The starting design was a 63-residue minibinder that laid two helices against 7,8-dihydroneopterin aldolase from a Bacteroidia bacterium. Every structure here was modelled, and every verdict on binding was predicted from the modelled interface rather than measured.

Target sequence: MGEILIEGMRYHAYHGCYEEEAIVGNDYEVDLRMRCDTRRAEESDDVSDSVNYQIAYQLVSEQMAVRSHILEHVGRRILDALFKEFPLLHWAEVKVKKLSPAMGGVVGATCVVLSFGRERQTAD

Starting binder: SKAMLRRRLRSLLRKFPRKVEHMQEEFRRRGGDSSEDDDEREFRDFMRRFVRLAMKLLREILQ

This is the structural model for those sequences.
Amino acid sequence: MGEILIEGMRYHAYHGCYEEEAIVGNDYEVDLRMRCDTRRAEESDDVSDSVNYQIAYQLVSEQMAVRSHILEHVGRRILDALFKEFPLLHWAEVKVKKLSPAMGGVVGATCVVLSFGRERQTAD
Amino acid sequence: SKAMLRRRLRSLLRKFPRKVEHMQEEFRRRGGDSSEDDDEREFRDFMRRFVRLAMKLLREILQ
Repeated sequence: MGEILIEGMRYHAYHGCYEEEAIVGNDYEVDLRMRCDTRRAEESDDVSDSVNYQIAYQLVSEQMAVRSHILEHVGRRILDALFKEFPLLHWAEVKVKKLSPAMGGVVGATCVVLSFGRERQTAD
Repeated sequence: SKAMLRRRLRSLLRKFPRKVEHMQEEFRRRGGDSSEDDDEREFRDFMRRFVRLAMKLLREILQ
């Protein structure tokens, strides 16, 4: 079981409940962690035997371009798209960060973290 | 409430420069594939929406 990460994906997007967010937008940072059995790809040197992170990045980008009111919905769309595209994917975690949010004080980010897994591996 | 309206207006004004920067990046990325008239229209439409919302919030604060 291997883990593939895409960290620090940056977007300017228009999520949020307030009209000003739809007009001026916010900067976002998205992190993705994906777990799959990488053993075949380790031997074959073939990206089709793994989770192709170029395709994963494209899927994240497509979902970030579709406006939602709350980041939980954005994160769910990202996970749904990944699990539909990658049968090899066992588990994933997405972090969606709204940078410099308007909360009345100086706040670096608000962040929603969602995860999903098809099957737990027996450990211990 | 007026505290919430002031927060929203401050956020709108504070994030204006970043939005303009983003639009300039988009226009540059499109380069030879878009007309200057289309870019100008997009900027004008954004400015119209921005000014309308700013004025609305300001009037509500000053009542």

On the binder's first helix, Arg8 and Arg18 formed salt bridges with target Glu20 and Asp27, while Leu12 lay against target Glu20 and Val24. From the second helix, Phe46 and Arg49 covered target Ile23, and Phe50 met target Val24. The site thus offered a small hydrophobic patch bordered by acidic side chains and loops.

## Round 1: A3N, K19A, L53R

The variant A3N, K19A, L53R had higher predicted affinity than the start and became the running best. Binder Leu53 had rested on target Glu19, Glu20 and Ile23; arginine kept those contacts and added salt bridges to both glutamates. Binder Ala19 still touched target Val24 but gave up lysine's hydrogen bond to target Tyr14, and position 3 made no lasting contact. Charge pairing was the likeliest benefit, although no swap was isolated.

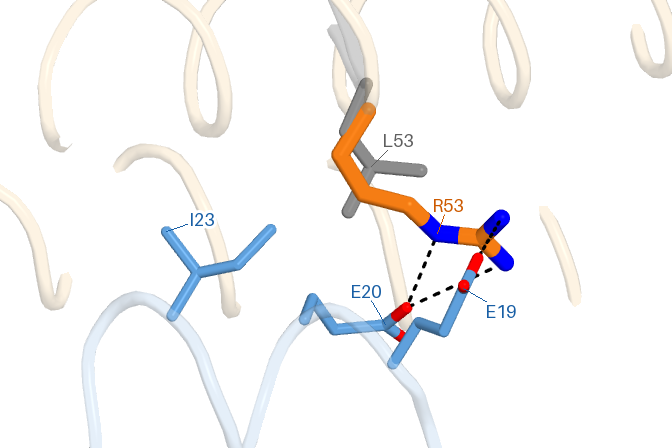
L53R beside target Glu19, Glu20 and Ile23, with the old side chain gray, the new one orange and target residues blue. Each close-up shows one of several predicted models, with close polar atoms joined by dashes; the discussion ignores those that don't recur across predictions.

## Round 2: F46M, F50L, R53N

Under F46M, F50L and R53N, modelled affinity fell sharply. Binder Met46 and Leu50 only grazed the patch that the phenylalanines had covered, and neutral Asn53 lost both salt bridges. A new bridge from binder Lys56 to target Glu19 apparently could not make up the difference.

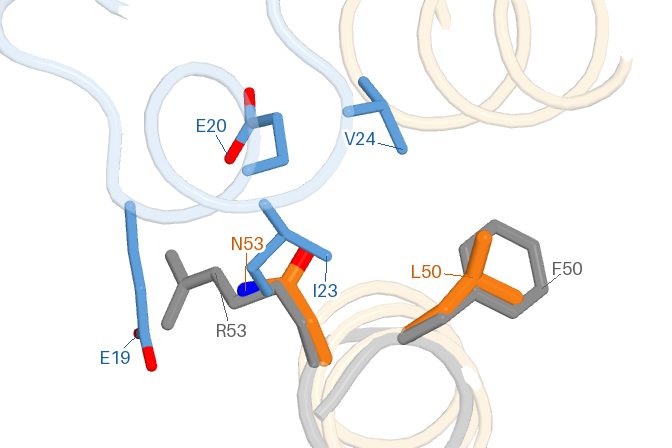
R53N and F50L with target Glu19, Glu20, Ile23 and Val24.

## Round 3: K15H, H22F

By the run's prediction, K15H with H22F appeared to compromise binding severely. Binder Lys15 had hydrogen-bonded to target Asn26 and the Ser100 backbone, and binder His22 had leaned on target His12. Histidine may have lacked lysine's reach, but the variant could not be placed reliably, so the cause remained open.

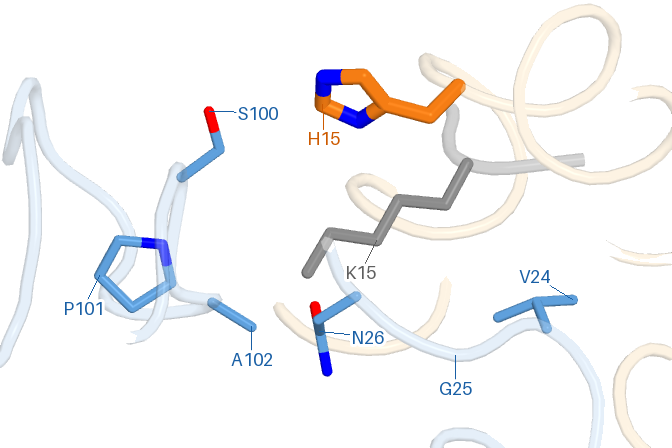
K15H overlaid on the earlier pose, near target Val24, Asn26 and Ser100.

## Round 4: L12M, K15N

The variant with L12M and K15N surpassed the running best in predicted affinity, and both swaps were carried forward. Binder Met12, like leucine, lay on target Glu20 and Val24. Binder Asn15 traded lysine's hydrogen bonds for one to the backbone of target Gly25, nestling against target His12, Val24 and Gly25.

Elsewhere, binder Asn3 and Arg14 gained hydrogen bonds to the target backbone at Gly104 and Ser100, and binder Met4 reached target Met103, though binder Arg18 lost its packing against target Asp27. The shorter residue at 15 may have let the helix settle better, but the two swaps were not separated.

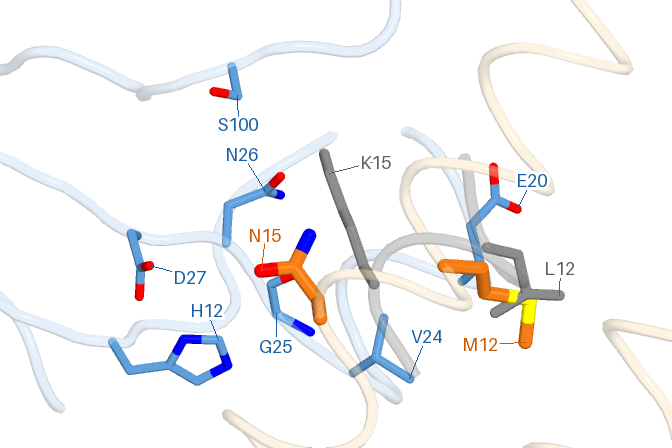
K15N and L12M with target His12, Glu20, Val24, Gly25 and Asn26.

## Round 5: R8K, R18H

Under R8K and R18H, computed affinity went down. Binder Lys8 touched target Tyr18 and Glu20 but, despite its charge, did not reproduce arginine's salt bridge. Binder His18 held target Asp27 by a hydrogen bond in place of a bridge, and hydrogen bonds to target Gly104 and Tyr14 disappeared. Weaker charge pairing plausibly contributed.

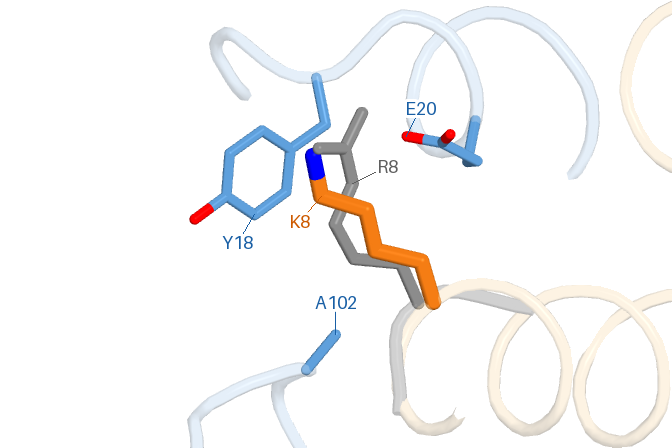
R8K with target Tyr18, Glu20 and Ala102.

## Round 6: R8L, F46R

In the model, R8L with F46R appeared to weaken binding. Binder Leu8 fitted against target Tyr18, Glu20 and Ala102, but offered the glutamate no counter-charge. Binder Arg46 stayed on target Ile23 and hydrogen-bonded to its backbone, while bonds to target Ser100 and Gly104 were lost. The added contacts seemed a poor exchange for those given up.

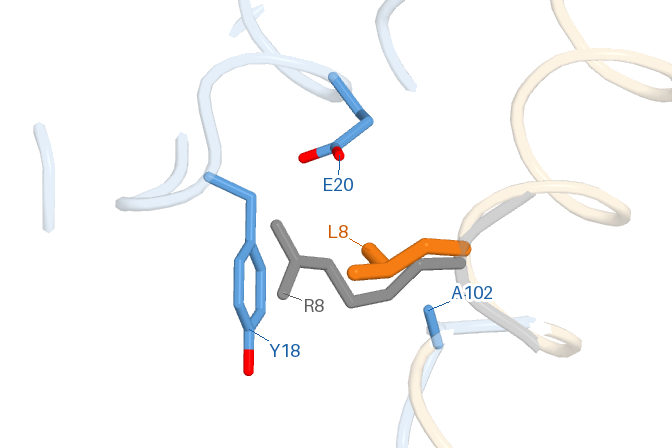
R8L with target Tyr18, Glu20 and Ala102.

## Round 7: M4R, S11G, L57P

The variant M4R, S11G, L57P had far lower predicted affinity than the running best, and no dependable pose. Binder Met4 had rested on target Ala102 and Met103, whereas binder Ser11 and Leu57 had only brushed the surface. Glycine and proline both tend to destabilize helices, so the damage may have been to the binder's fold.

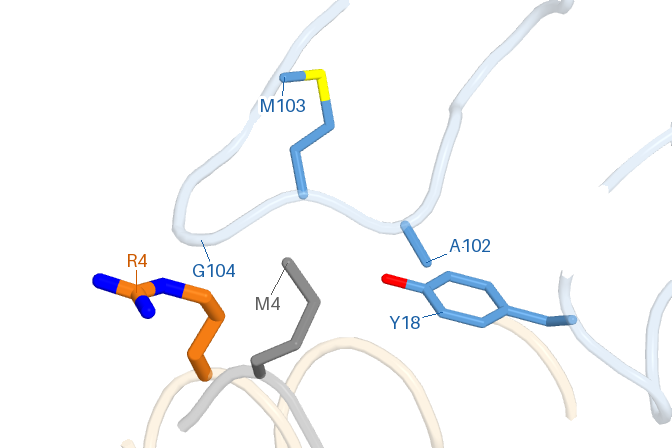
M4R overlaid on the earlier pose, near target Tyr18, Ala102, Met103 and Gly104.

## Round 8: M12K, R18K, H22M

Under M12K, R18K and H22M, expected affinity dropped steeply, and the model found no convincing placement. Binder Lys12 would have brought a charge against hydrophobic target Val24, and binder Met22 was ill suited to keep histidine's hydrogen bond to target Tyr14. The bridge from binder position 18 to target Asp27 was also at risk. Any of these could have contributed.

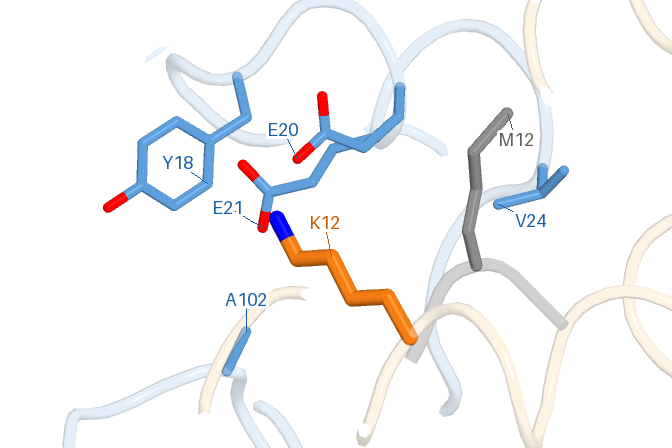
M12K overlaid on the earlier pose, near target Tyr18, Glu20 and Val24.

## Round 9: N15M

According to the prediction, N15M alone appeared to impair binding greatly, leaving no trustworthy pose. Methionine is longer than asparagine and its side chain cannot donate a hydrogen bond. It probably forfeited the link to the backbone of target Gly25 and may have crowded target His12 and Val24. The original lysine, though long, had found polar partners of its own.

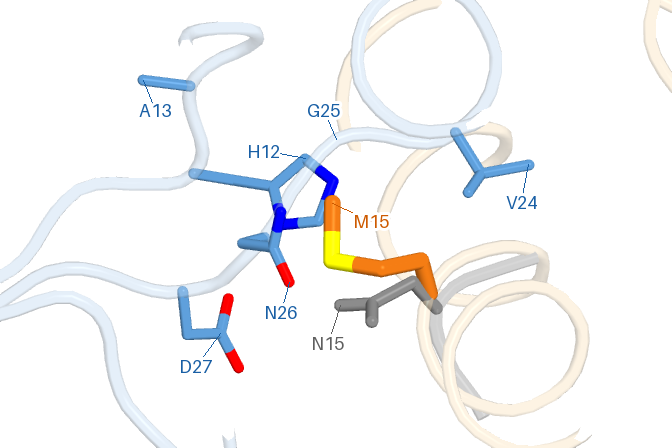
N15M overlaid on the earlier pose, near target His12, Val24 and Gly25.

## Round 10: R8H, A19D

The variant with R8H and A19D fell far below the running best in predicted affinity, and its position on the target was uncertain. Histidine, short and mostly neutral, was unlikely to preserve binder Arg8's bridge to target Glu20. Binder Asp19 would have put a carboxylate where alanine touched target Val24, on an already acidic surface.

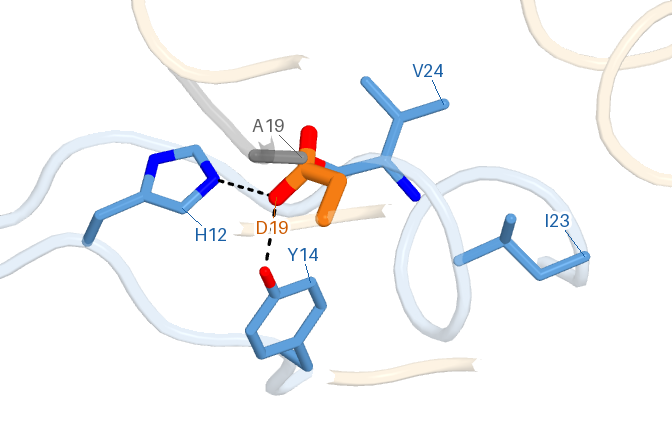
A19D with target His12, Tyr14, Ile23 and Val24.

## Round 11: R8Q

Under R8Q, modelled affinity went down sharply. Binder Gln8 still hydrogen-bonded to target Glu20, but arginine's salt bridge and its contact with target Tyr18 were gone, even as binder Met4 picked up that ring. This single swap suggested that a neutral hydrogen bond could not replace arginine's combination of charge and packing.

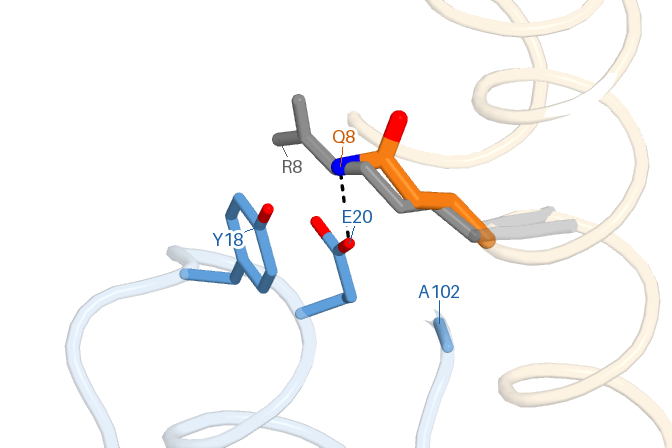
R8Q with target Tyr18, Glu20 and Ala102.

## Round 12: R14N, R18N

By the run's prediction, R14N with R18N appeared neutral, and the running best stood. Binder Asn14 lost arginine's hydrogen bond to the backbone of target Ser100. Binder Asn18 remained on target His12 and replaced the bridge to target Asp27 with a hydrogen bond. These two arginines therefore seemed much less important than binder Arg8.

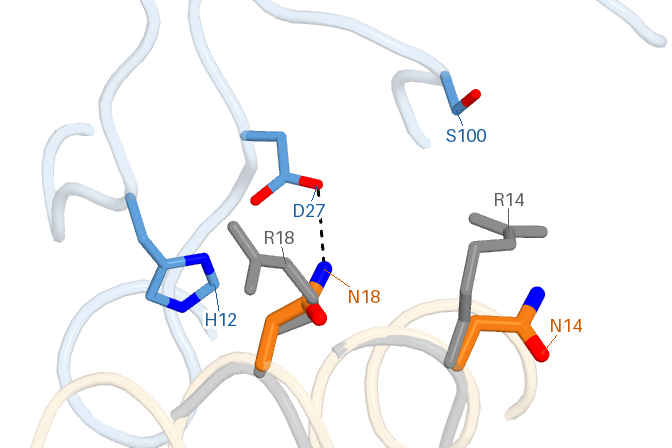
R18N and R14N with target His12, Asp27 and Ser100.

## Round 13: R8Q, L57I

The variant with R8Q and L57I had lower predicted affinity than the running best. Binder Gln8 again exchanged the bridge to target Glu20 for a hydrogen bond, and binder Ile57, like leucine, scarcely reached that glutamate. Contacts with target Val24, Ser100 and Gly104 were lost elsewhere. The contacts did not explain why the decline was milder than with R8Q alone.

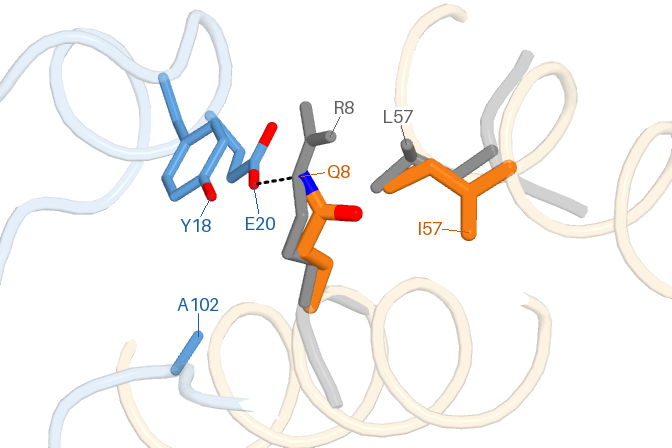
R8Q and L57I with target Tyr18, Glu20 and Ala102.

## Round 14: M4D, F46L

Under M4D and F46L, computed affinity held about steady, and neither swap was kept. Binder Asp4 gave up methionine's contacts with target Ala102 and Met103. Binder Leu46 still covered target Ile23, and binder Phe16 gained contact with target Val24. Unless opposing effects cancelled, neither the methionine nor the aromatic ring at 46 seemed essential.

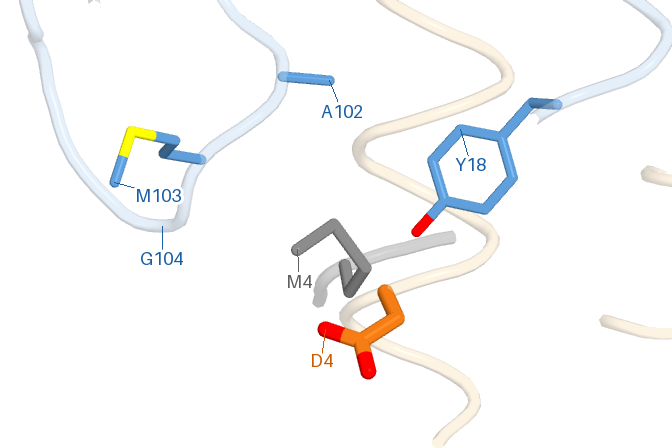
M4D with target Tyr18, Ala102, Met103 and Gly104.

## Round 15: R18N, H22N, F50N

In the model, R18N, H22N and F50N together appeared to undermine binding badly, and no reliable pose emerged. Since R18N had been tolerated in round 12, suspicion fell on the other swaps. They removed the binder's His22 ring from target His12 and Tyr14, and put a small polar amide where binder Phe50 had covered target Val24.

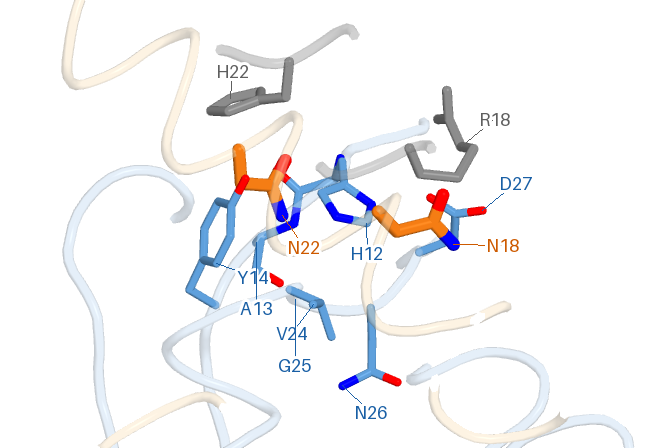
H22N and R18N overlaid on the earlier pose, near target His12, Tyr14 and Asp27.

## Round 16: M12G, R49V, L57R

The variant M12G, R49V, L57R had much lower predicted affinity than the running best and could not be positioned with confidence. Glycine removed the side chain that had lain on target Glu20 and Val24, and valine shortened the one on target Ile23. Both are also poorer helix formers, which may have outweighed any attraction between binder Arg57 and target Glu20.

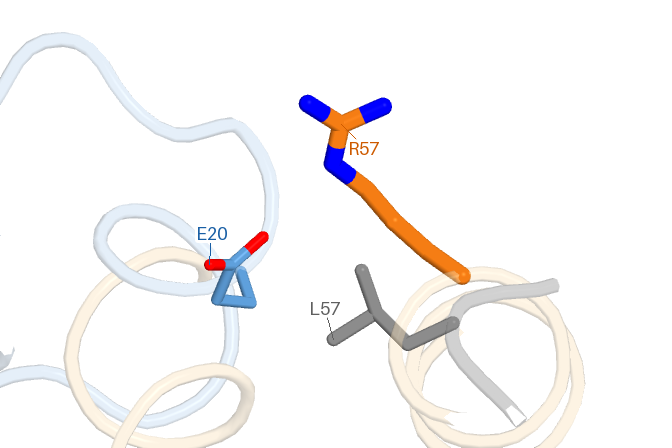
L57R overlaid on the earlier pose, near target Glu20.

## Round 17: R7A

Under R7A, predicted affinity went up, giving a new running best. Binder Arg7 had touched target Gly105 without forming a salt bridge, whereas Ala7 sat against target Ala102. A small, helix-favoring residue may have suited this loop better than a long charged one.

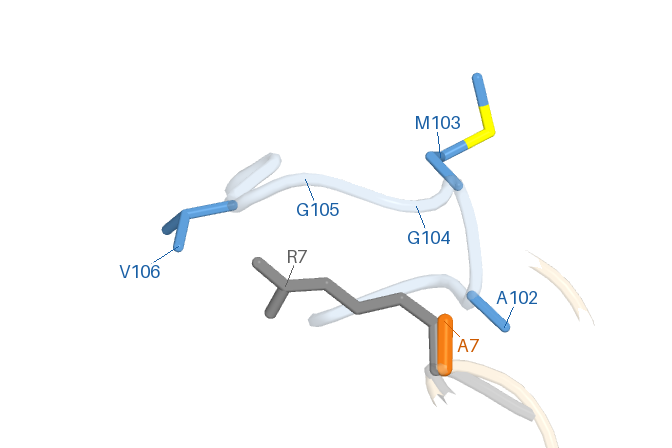
R7A beside the target stretch from Ala102 to Val106.

## The resulting design

The round 17 design was the overall best, carrying A3N, R7A, L12M, K15N, K19A and L53R. It was predicted to bind far better than the start, and its interface was modelled with confidence.

Final binder: SKNMLRARLRSMLRNFPRAVEHMQEEFRRRGGDSSEDDDEREFRDFMRRFVRRAMKLLREILQ

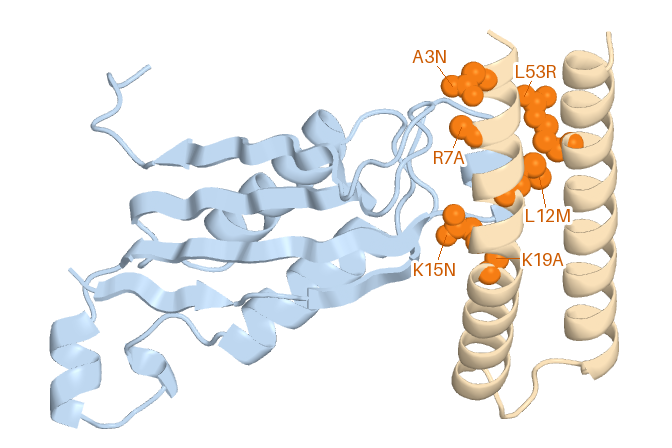
The whole final complex, with the target pale blue, the binder pale orange and side chains that differ from the start as orange spheres.

The predictions favored a binder that paired with target Glu19 and Glu20 while covering target Ile23 and Val24. Single swaps gave the clearest guidance: arginine at binder position 8 to bridge target Glu20 and lie on target Tyr18, a compact hydrogen-bonding asparagine at 15 for the backbone of target Gly25, and a small alanine at 7 beside target Ala102.

Combined swaps pointed less certainly to arginine at binder position 53, hydrophobic side chains at 12 and 50, and histidine at 22 against target His12 and Tyr14. Binder positions 4, 14 and 18 seemed more forgiving, and leucine was tolerated at 46. The predictions disfavored every replacement tried for binder Arg8, even lysine, as well as methionine at 15 and combinations that stripped hydrophobic cover from target Val24, set new charges against it, or put glycine or proline into the helices.